# Editing a nanobody against a Chloroflexota phosphoesterase domain protein

The starting design is a 116-residue nanobody (VHH) modelled against a calcineurin-like phosphoesterase domain-containing protein from a Chloroflexota bacterium. All structures and binding outcomes here are computed predictions, not measurements.

Target: MHKTLVVGDIHGCYAEFQDLLDRAALGAGDRIVAVGDIVDRGPESPRVLEFFRERPNAATIMGNHERKHVRAFRGAIPPAPSQVIARAQIGDIDYPGAVEWMAGLPRALDLPDALIVHGFWEPGVALEDQRDVVLIGTMTGETYIEDNYPRPWWANYDGDKPLIVGHHNYTKTDAPLIYADRVYGIDTGCVYGGALTGLILPDFRIVSVPSRGDHWAALKAQSIRSGLIDPE

Starting design: QVQLVESGGGLVQPGGRLRLSCAASGFFFEVFNMQWYRQSPGTERELVAAISGIGGRTDYGDSVKGRFTISRDNAKTTVYLEMNSLKPEDTATYYCSAKKFRLNYWGRGTQVTVSS

Numbering is sequential along each chain, not by an antibody scheme. In the binder's CDR1, Phe28 lies against target Arg31, Val33, Asn57, Ala59 and Leu111, and shares a backbone hydrogen bond with target Pro56. Binder Phe27, Phe32, Leu103 and Tyr105 gather around that proline. Ile54 in CDR2 meets target Pro106, while CDR3 reaches target Arg53, Glu54 and Trp101.

Each variant is made from the best design so far, called the working design.

## G26L+F101L

Is G26L+F101L predicted to be a stronger or weaker binder than the starting design?

Result: Much weaker. Binder Gly26 only grazes target Pro56 and Asn57, while binder Phe101 rests against target Arg53 and Trp101. The variant cannot be placed reliably. Losing either the aromatic ring or glycine's backbone freedom could be responsible.

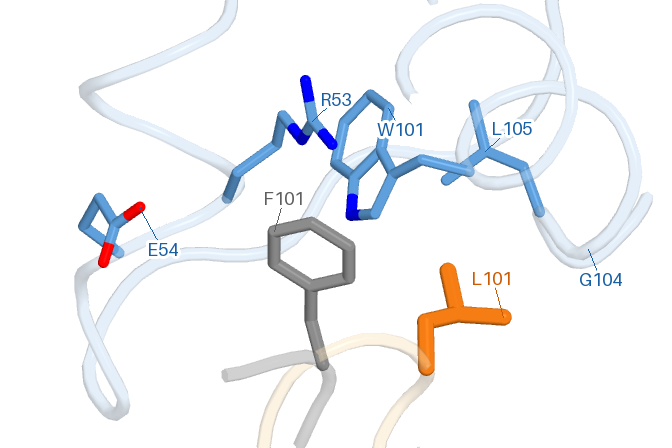
F101L beside target Arg53, Trp101 and Gly104, with the old side chain gray, the new one orange and target residues blue. These views use one predicted model apiece and draw its polar contacts as dashes; the description keeps to bonds found in a majority of the models.

## R102D

Relative to the starting design, is R102D modelled as a tighter or a looser binder?

Result: Tighter, and it becomes the working design. Binder Arg102 pairs with target Glu54 but sits near the like charge of target Arg53. Asp102 forms a salt bridge with Arg53 instead, so turning repulsion into attraction probably helps. Binder Val31 also gains contact with target Leu109, and binder Phe101 with target Gly104, although binder Lys100 loses its hydrogen bonds to the target backbone.

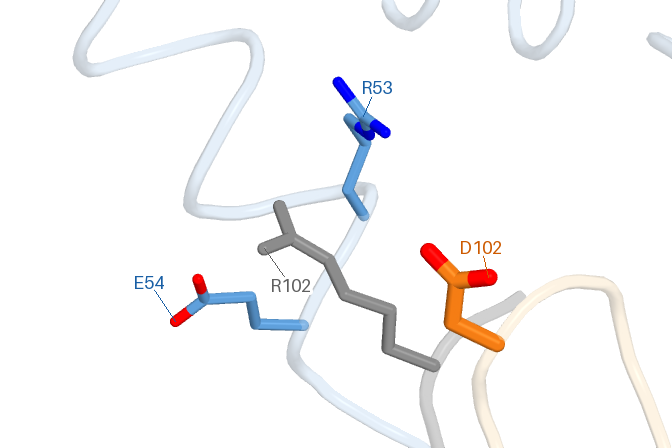
R102D beside target Arg53 and Glu54.

## N33D+K100Y

Does N33D+K100Y reduce the binder's predicted affinity?

Result: No, it seems to increase, and both edits are kept. Binder position 33 makes no lasting target contact as Asn or Asp. Binder Lys100 brushes target Phe52 and Ala58, and Tyr100 similarly skims Ala58, Ala59 and Thr60. Binder Phe28 gains contact with Ala58. These small shifts neither explain the gain clearly nor single out one edit.

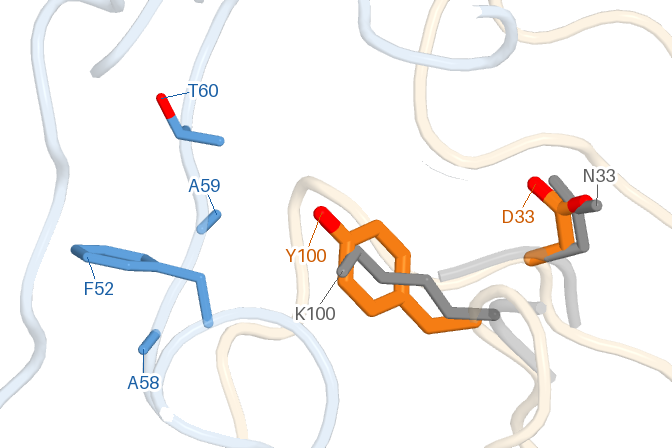
K100Y and N33D with target Phe52, Ala58, Ala59 and Thr60.

## F32Y

Is F32Y expected to be a stronger or weaker binder than the working design?

Result: Neither; it is about on par and is not kept. Binder Phe32 leans on target Pro56, whereas Tyr32 hydrogen-bonds to that proline's backbone. Binder Leu103 loses its Pro56 contact, so lost packing may offset the new bond.

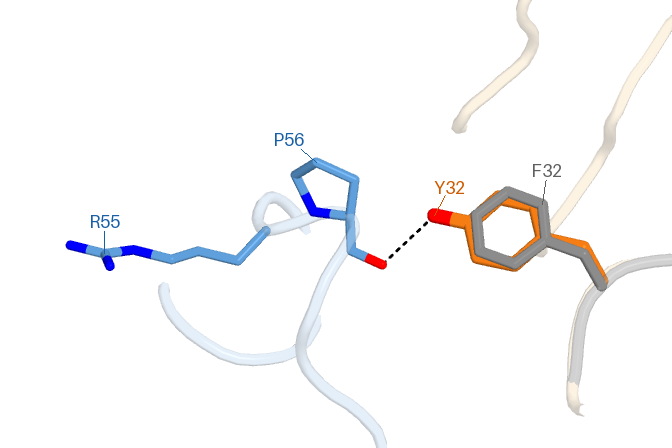
F32Y beside target Arg55 and Pro56.

## F29Y+F32W

Relative to the working design, is F29Y+F32W a tighter or a looser binder?

Result: Neither; predicted affinity roughly matches, and the working design stays. Binder Tyr29 grazes target Arg31 as Phe29 does, and binder Trp32 preserves the contact with target Pro56, which binder Leu103 again loses. Both positions appear to tolerate other aromatic rings.

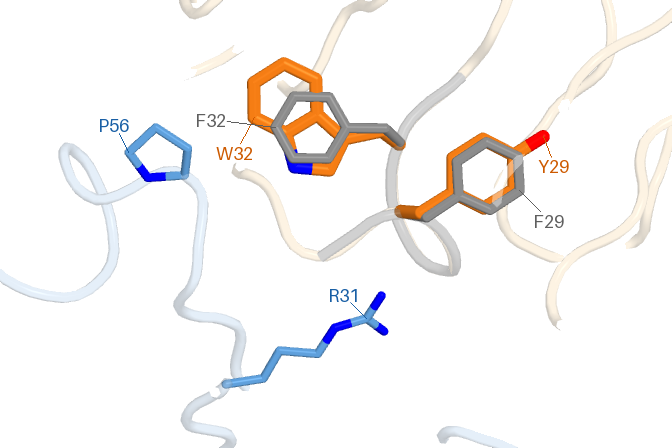
F32W and F29Y with target Arg31 and Pro56.

## E30D+L103F

Does E30D+L103F reduce the computed affinity?

Result: No, it seems to increase, and both edits carry forward. Binder Asp30 retains Glu30's salt bridge with target Arg31 and adds contact with target Leu111. Binder Leu103 touches target Glu54 and Pro56, while Phe103 spans Arg55 too, plausibly because a broad ring covers this stretch better.

Binder Phe28 gains target Ile32 and framework Ala75 reaches target Pro112, while binder Val2 and Phe32 leave Pro56. Either edit, or both, could supply the improvement.

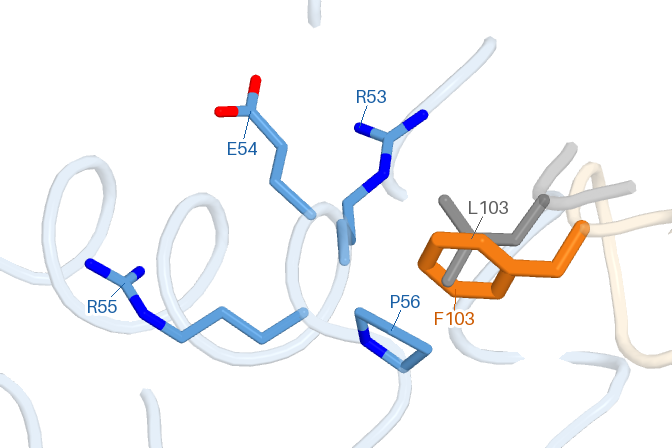
L103F beside target Arg53, Glu54, Arg55 and Pro56.

## Y100H+F103Q

Is Y100H+F103Q predicted to bind more strongly or more weakly than the working design?

Result: Far more weakly. Binder His100 loses Tyr100's light touch on target Ala58 and Ala59. Binder Gln103 keeps target Pro56 but gives up Glu54 and Arg55. Binder Val2 and Phe32 return to Pro56, and binder Ala75 leaves target Pro112. Trading the ring at 103 for a polar amide is a plausible cause, though the edits are not separated.

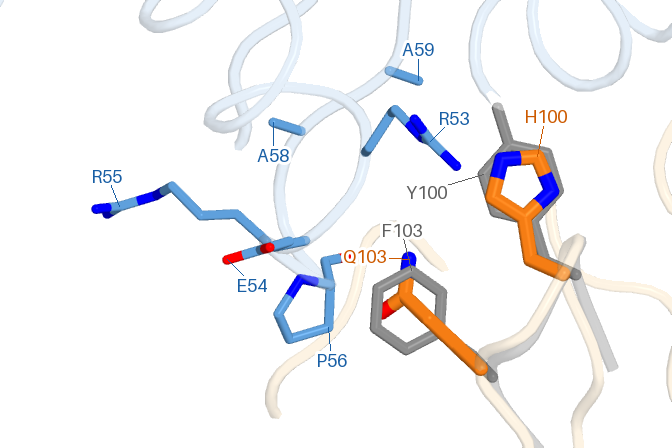
F103Q and Y100H with target Glu54, Arg55, Pro56, Ala58 and Ala59.

## Y105S

Relative to the working design, is Y105S modelled as tighter or looser?

Result: Looser. Binder Tyr105 sits against target Pro56, while Ser105 has no stable contact, probably because it is too short. Binder Val2 and Phe32 regain Pro56, but binder Phe28 loses target Ile32 and binder Ala75 loses target Pro112.

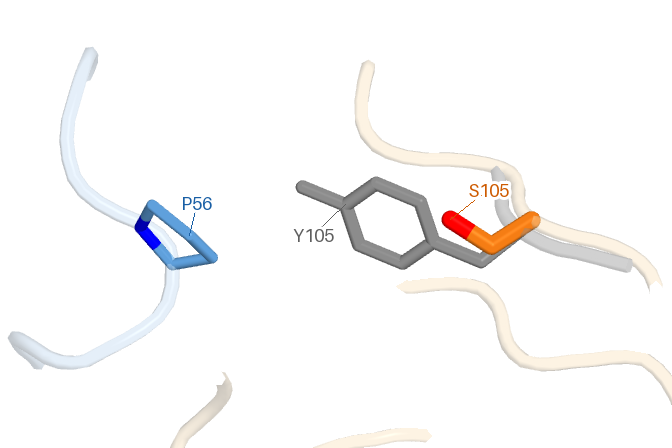
Y105S beside target Pro56.

## F27M+F28G

Does F27M+F28G reduce the predicted affinity?

Result: Yes, it seems to fall sharply. Binder Phe27 touches target Pro56, and binder Phe28 covers a largely nonpolar target patch including Ile32, Val33, Ala59 and Leu111. No dependable binding arrangement emerges for the variant. Glycine would leave that patch bare, a likely cost, although Met27 may contribute.

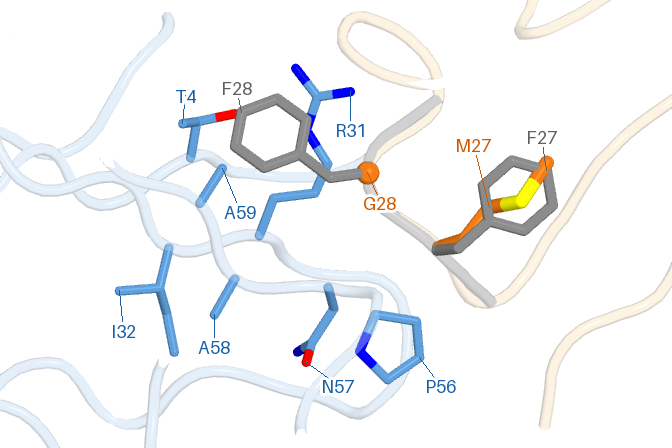
F28G and F27M laid onto the earlier design's pose, near target Arg31, Ile32, Pro56 and Ala59.

## D30R+I54Y

Is D30R+I54Y expected to be a stronger or weaker binder than the working design?

Result: Much weaker. Binder Asp30 pairs with target Arg31, and binder Ile54 rests on target Pro106. The variant's placement is uncertain, so its contacts are unknown. Arg30 might repel Arg31, and the bulkier Tyr54 might crowd Pro106.

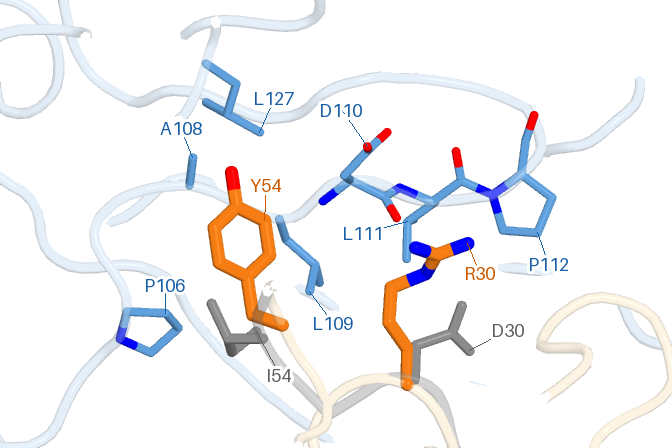
I54Y and D30R laid onto the earlier design's pose, near target Pro106, Leu109 and Leu111.

## F28W+Y100V

Compared with the working design, is F28W+Y100V predicted to be tighter or looser?

Result: Far looser. Binder Phe28 is surrounded by target residues including Arg31, Val33 and Leu111, whereas binder Tyr100 only skims target Ala58 and Ala59. The variant finds no convincing fit. Tryptophan may be too large for Phe28's site, but an effect of Val100 cannot be excluded.

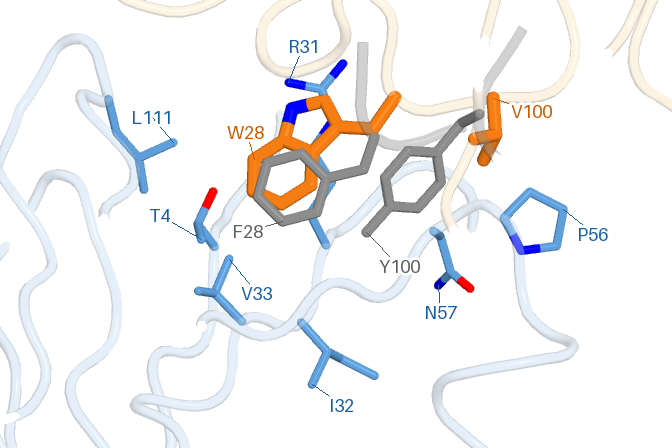
F28W and Y100V with target Arg31, Val33, Pro56 and Leu111.

## F103V

Does F103V reduce the modelled affinity?

Result: Yes, it seems to decrease greatly. Binder Phe103 lies across target Glu54, Arg55 and Pro56, but Val103 merely brushes target Arg53. Binder Phe28, Asp30 and Ala75 also lose contacts, though binder Ile54 gains target Leu109. This edit isolates position 103 and suggests that hydrophobicity is insufficient without the reach of leucine or phenylalanine.

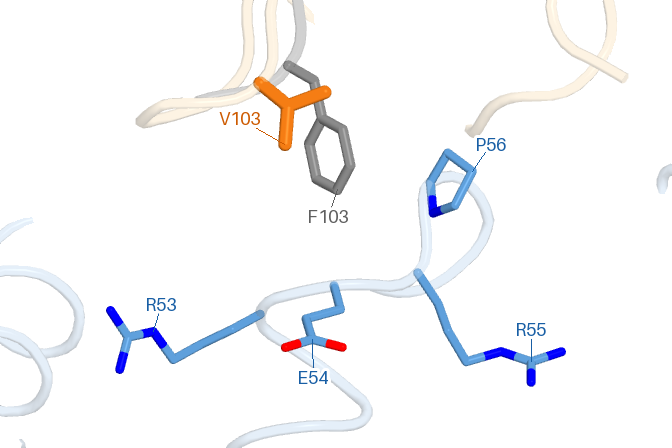
F103V beside target Arg53, Glu54, Arg55 and Pro56.

## F27T+I54Y

Is F27T+I54Y computed to be a stronger or weaker binder than the working design?

Result: Much weaker. Binder Phe27 and Ile54 meet target Pro56 and Pro106 respectively, and the variant has no trustworthy placement. Threonine may cover its proline poorly, or tyrosine may fit badly. Both variants containing I54Y fare poorly, but neither tests it alone.

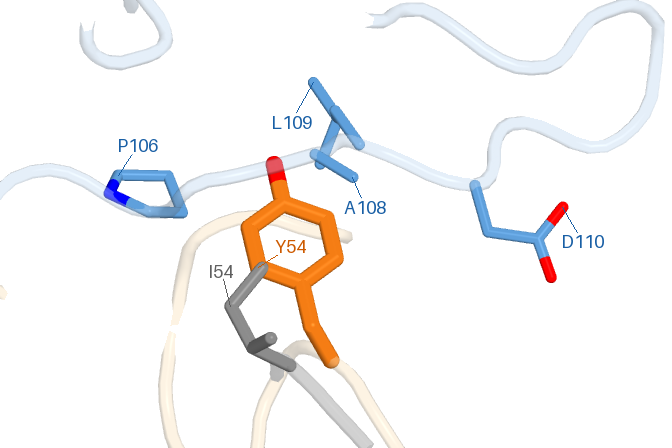
I54Y laid onto the earlier design's pose, near target Pro106, Ala108, Leu109 and Asp110.

## F27S+F101M

Relative to the working design, is F27S+F101M expected to be tighter or looser?

Result: Far looser. Binder Phe27 contacts target Pro56, and binder Phe101 now lies against target Trp101, Gly104 and Leu105. How the variant would sit is unresolved. Small serine and flexible methionine may be poor substitutes for flat rings, but their separate costs are unknown.

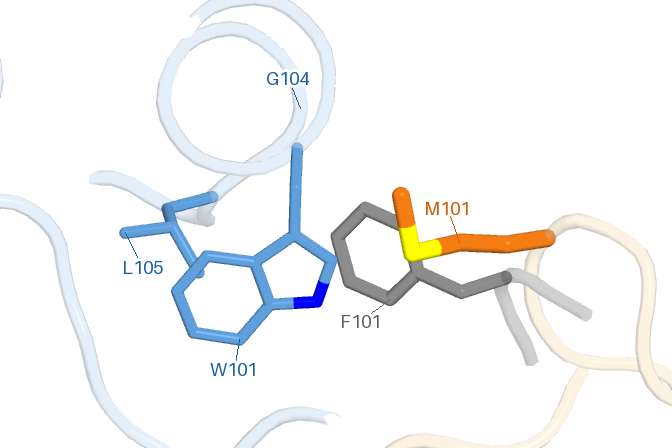
F101M laid onto the earlier design's pose, near target Trp101, Gly104 and Leu105.

## F29D

Does F29D reduce the predicted affinity?

Result: Yes, it seems to drop steeply. Binder Phe29 only grazes target Arg31, yet the Asp29 variant cannot be positioned reliably. Direct contacts do not explain this. Since tyrosine is tolerated here, an aromatic ring may support the shape of CDR1.

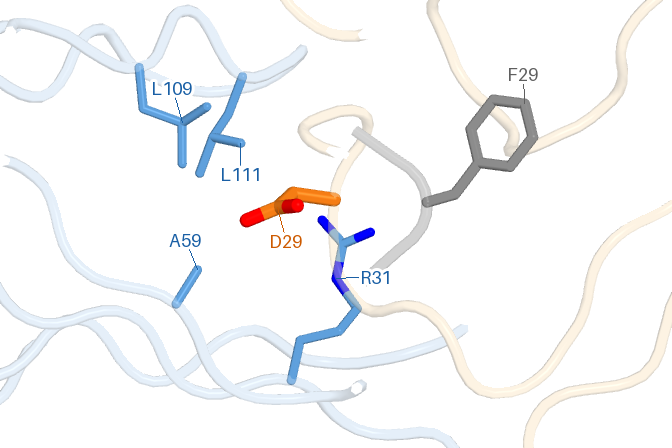
F29D laid onto the earlier design's pose, near target Arg31, Ala59, Leu109 and Leu111.

## The final design

The best design carries E30D+N33D+K100Y+R102D+L103F. It is predicted to bind far better than the start, with a confidently modelled interface.

Final design: QVQLVESGGGLVQPGGRLRLSCAASGFFFDVFDMQWYRQSPGTERELVAAISGIGGRTDYGDSVKGRFTISRDNAKTTVYLEMNSLKPEDTATYYCSAKYFDFNYWGRGTQVTVSS

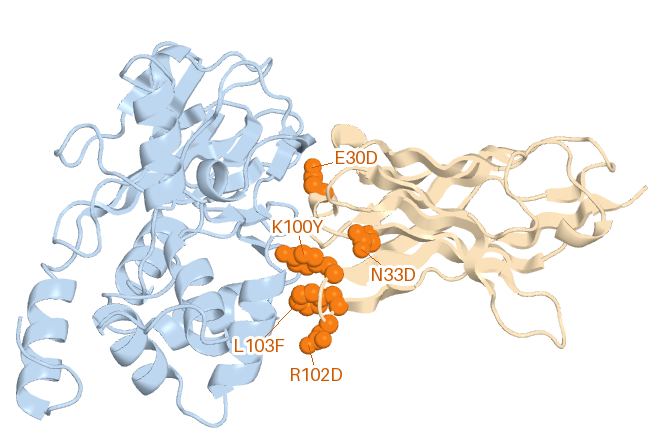
The final complex, with the target pale blue, the binder pale orange and side chains that differ from the start as orange spheres.

## What does this target want from a binder?

The predictions favor aromatic coverage of the target's Pro56 loop and nearby nonpolar surface. Binder Phe28 fills the patch around target Val33, Ala59 and Leu111. Binder Phe27, Phe103 and Tyr105 surround Pro56, while binder Phe101 meets target Trp101 and binder Ile54 meets target Pro106. Single edits support the rings at 103 and 105; evidence for the other positions comes from pairs.

They also favor acidic residues facing target arginines: Asp102 opposite Arg53 and, less certainly, Asp30 opposite Arg31. Binder Asp33 and Tyr100 are favored as a pair, for unclear reasons.

The changes to avoid are shrinking the interface rings, putting aspartate at binder position 29 and, on paired evidence, enlarging positions 28 or 54 or making 30 positive. The aromatic swaps tried at binder positions 29 and 32 are tolerated but bring no predicted gain.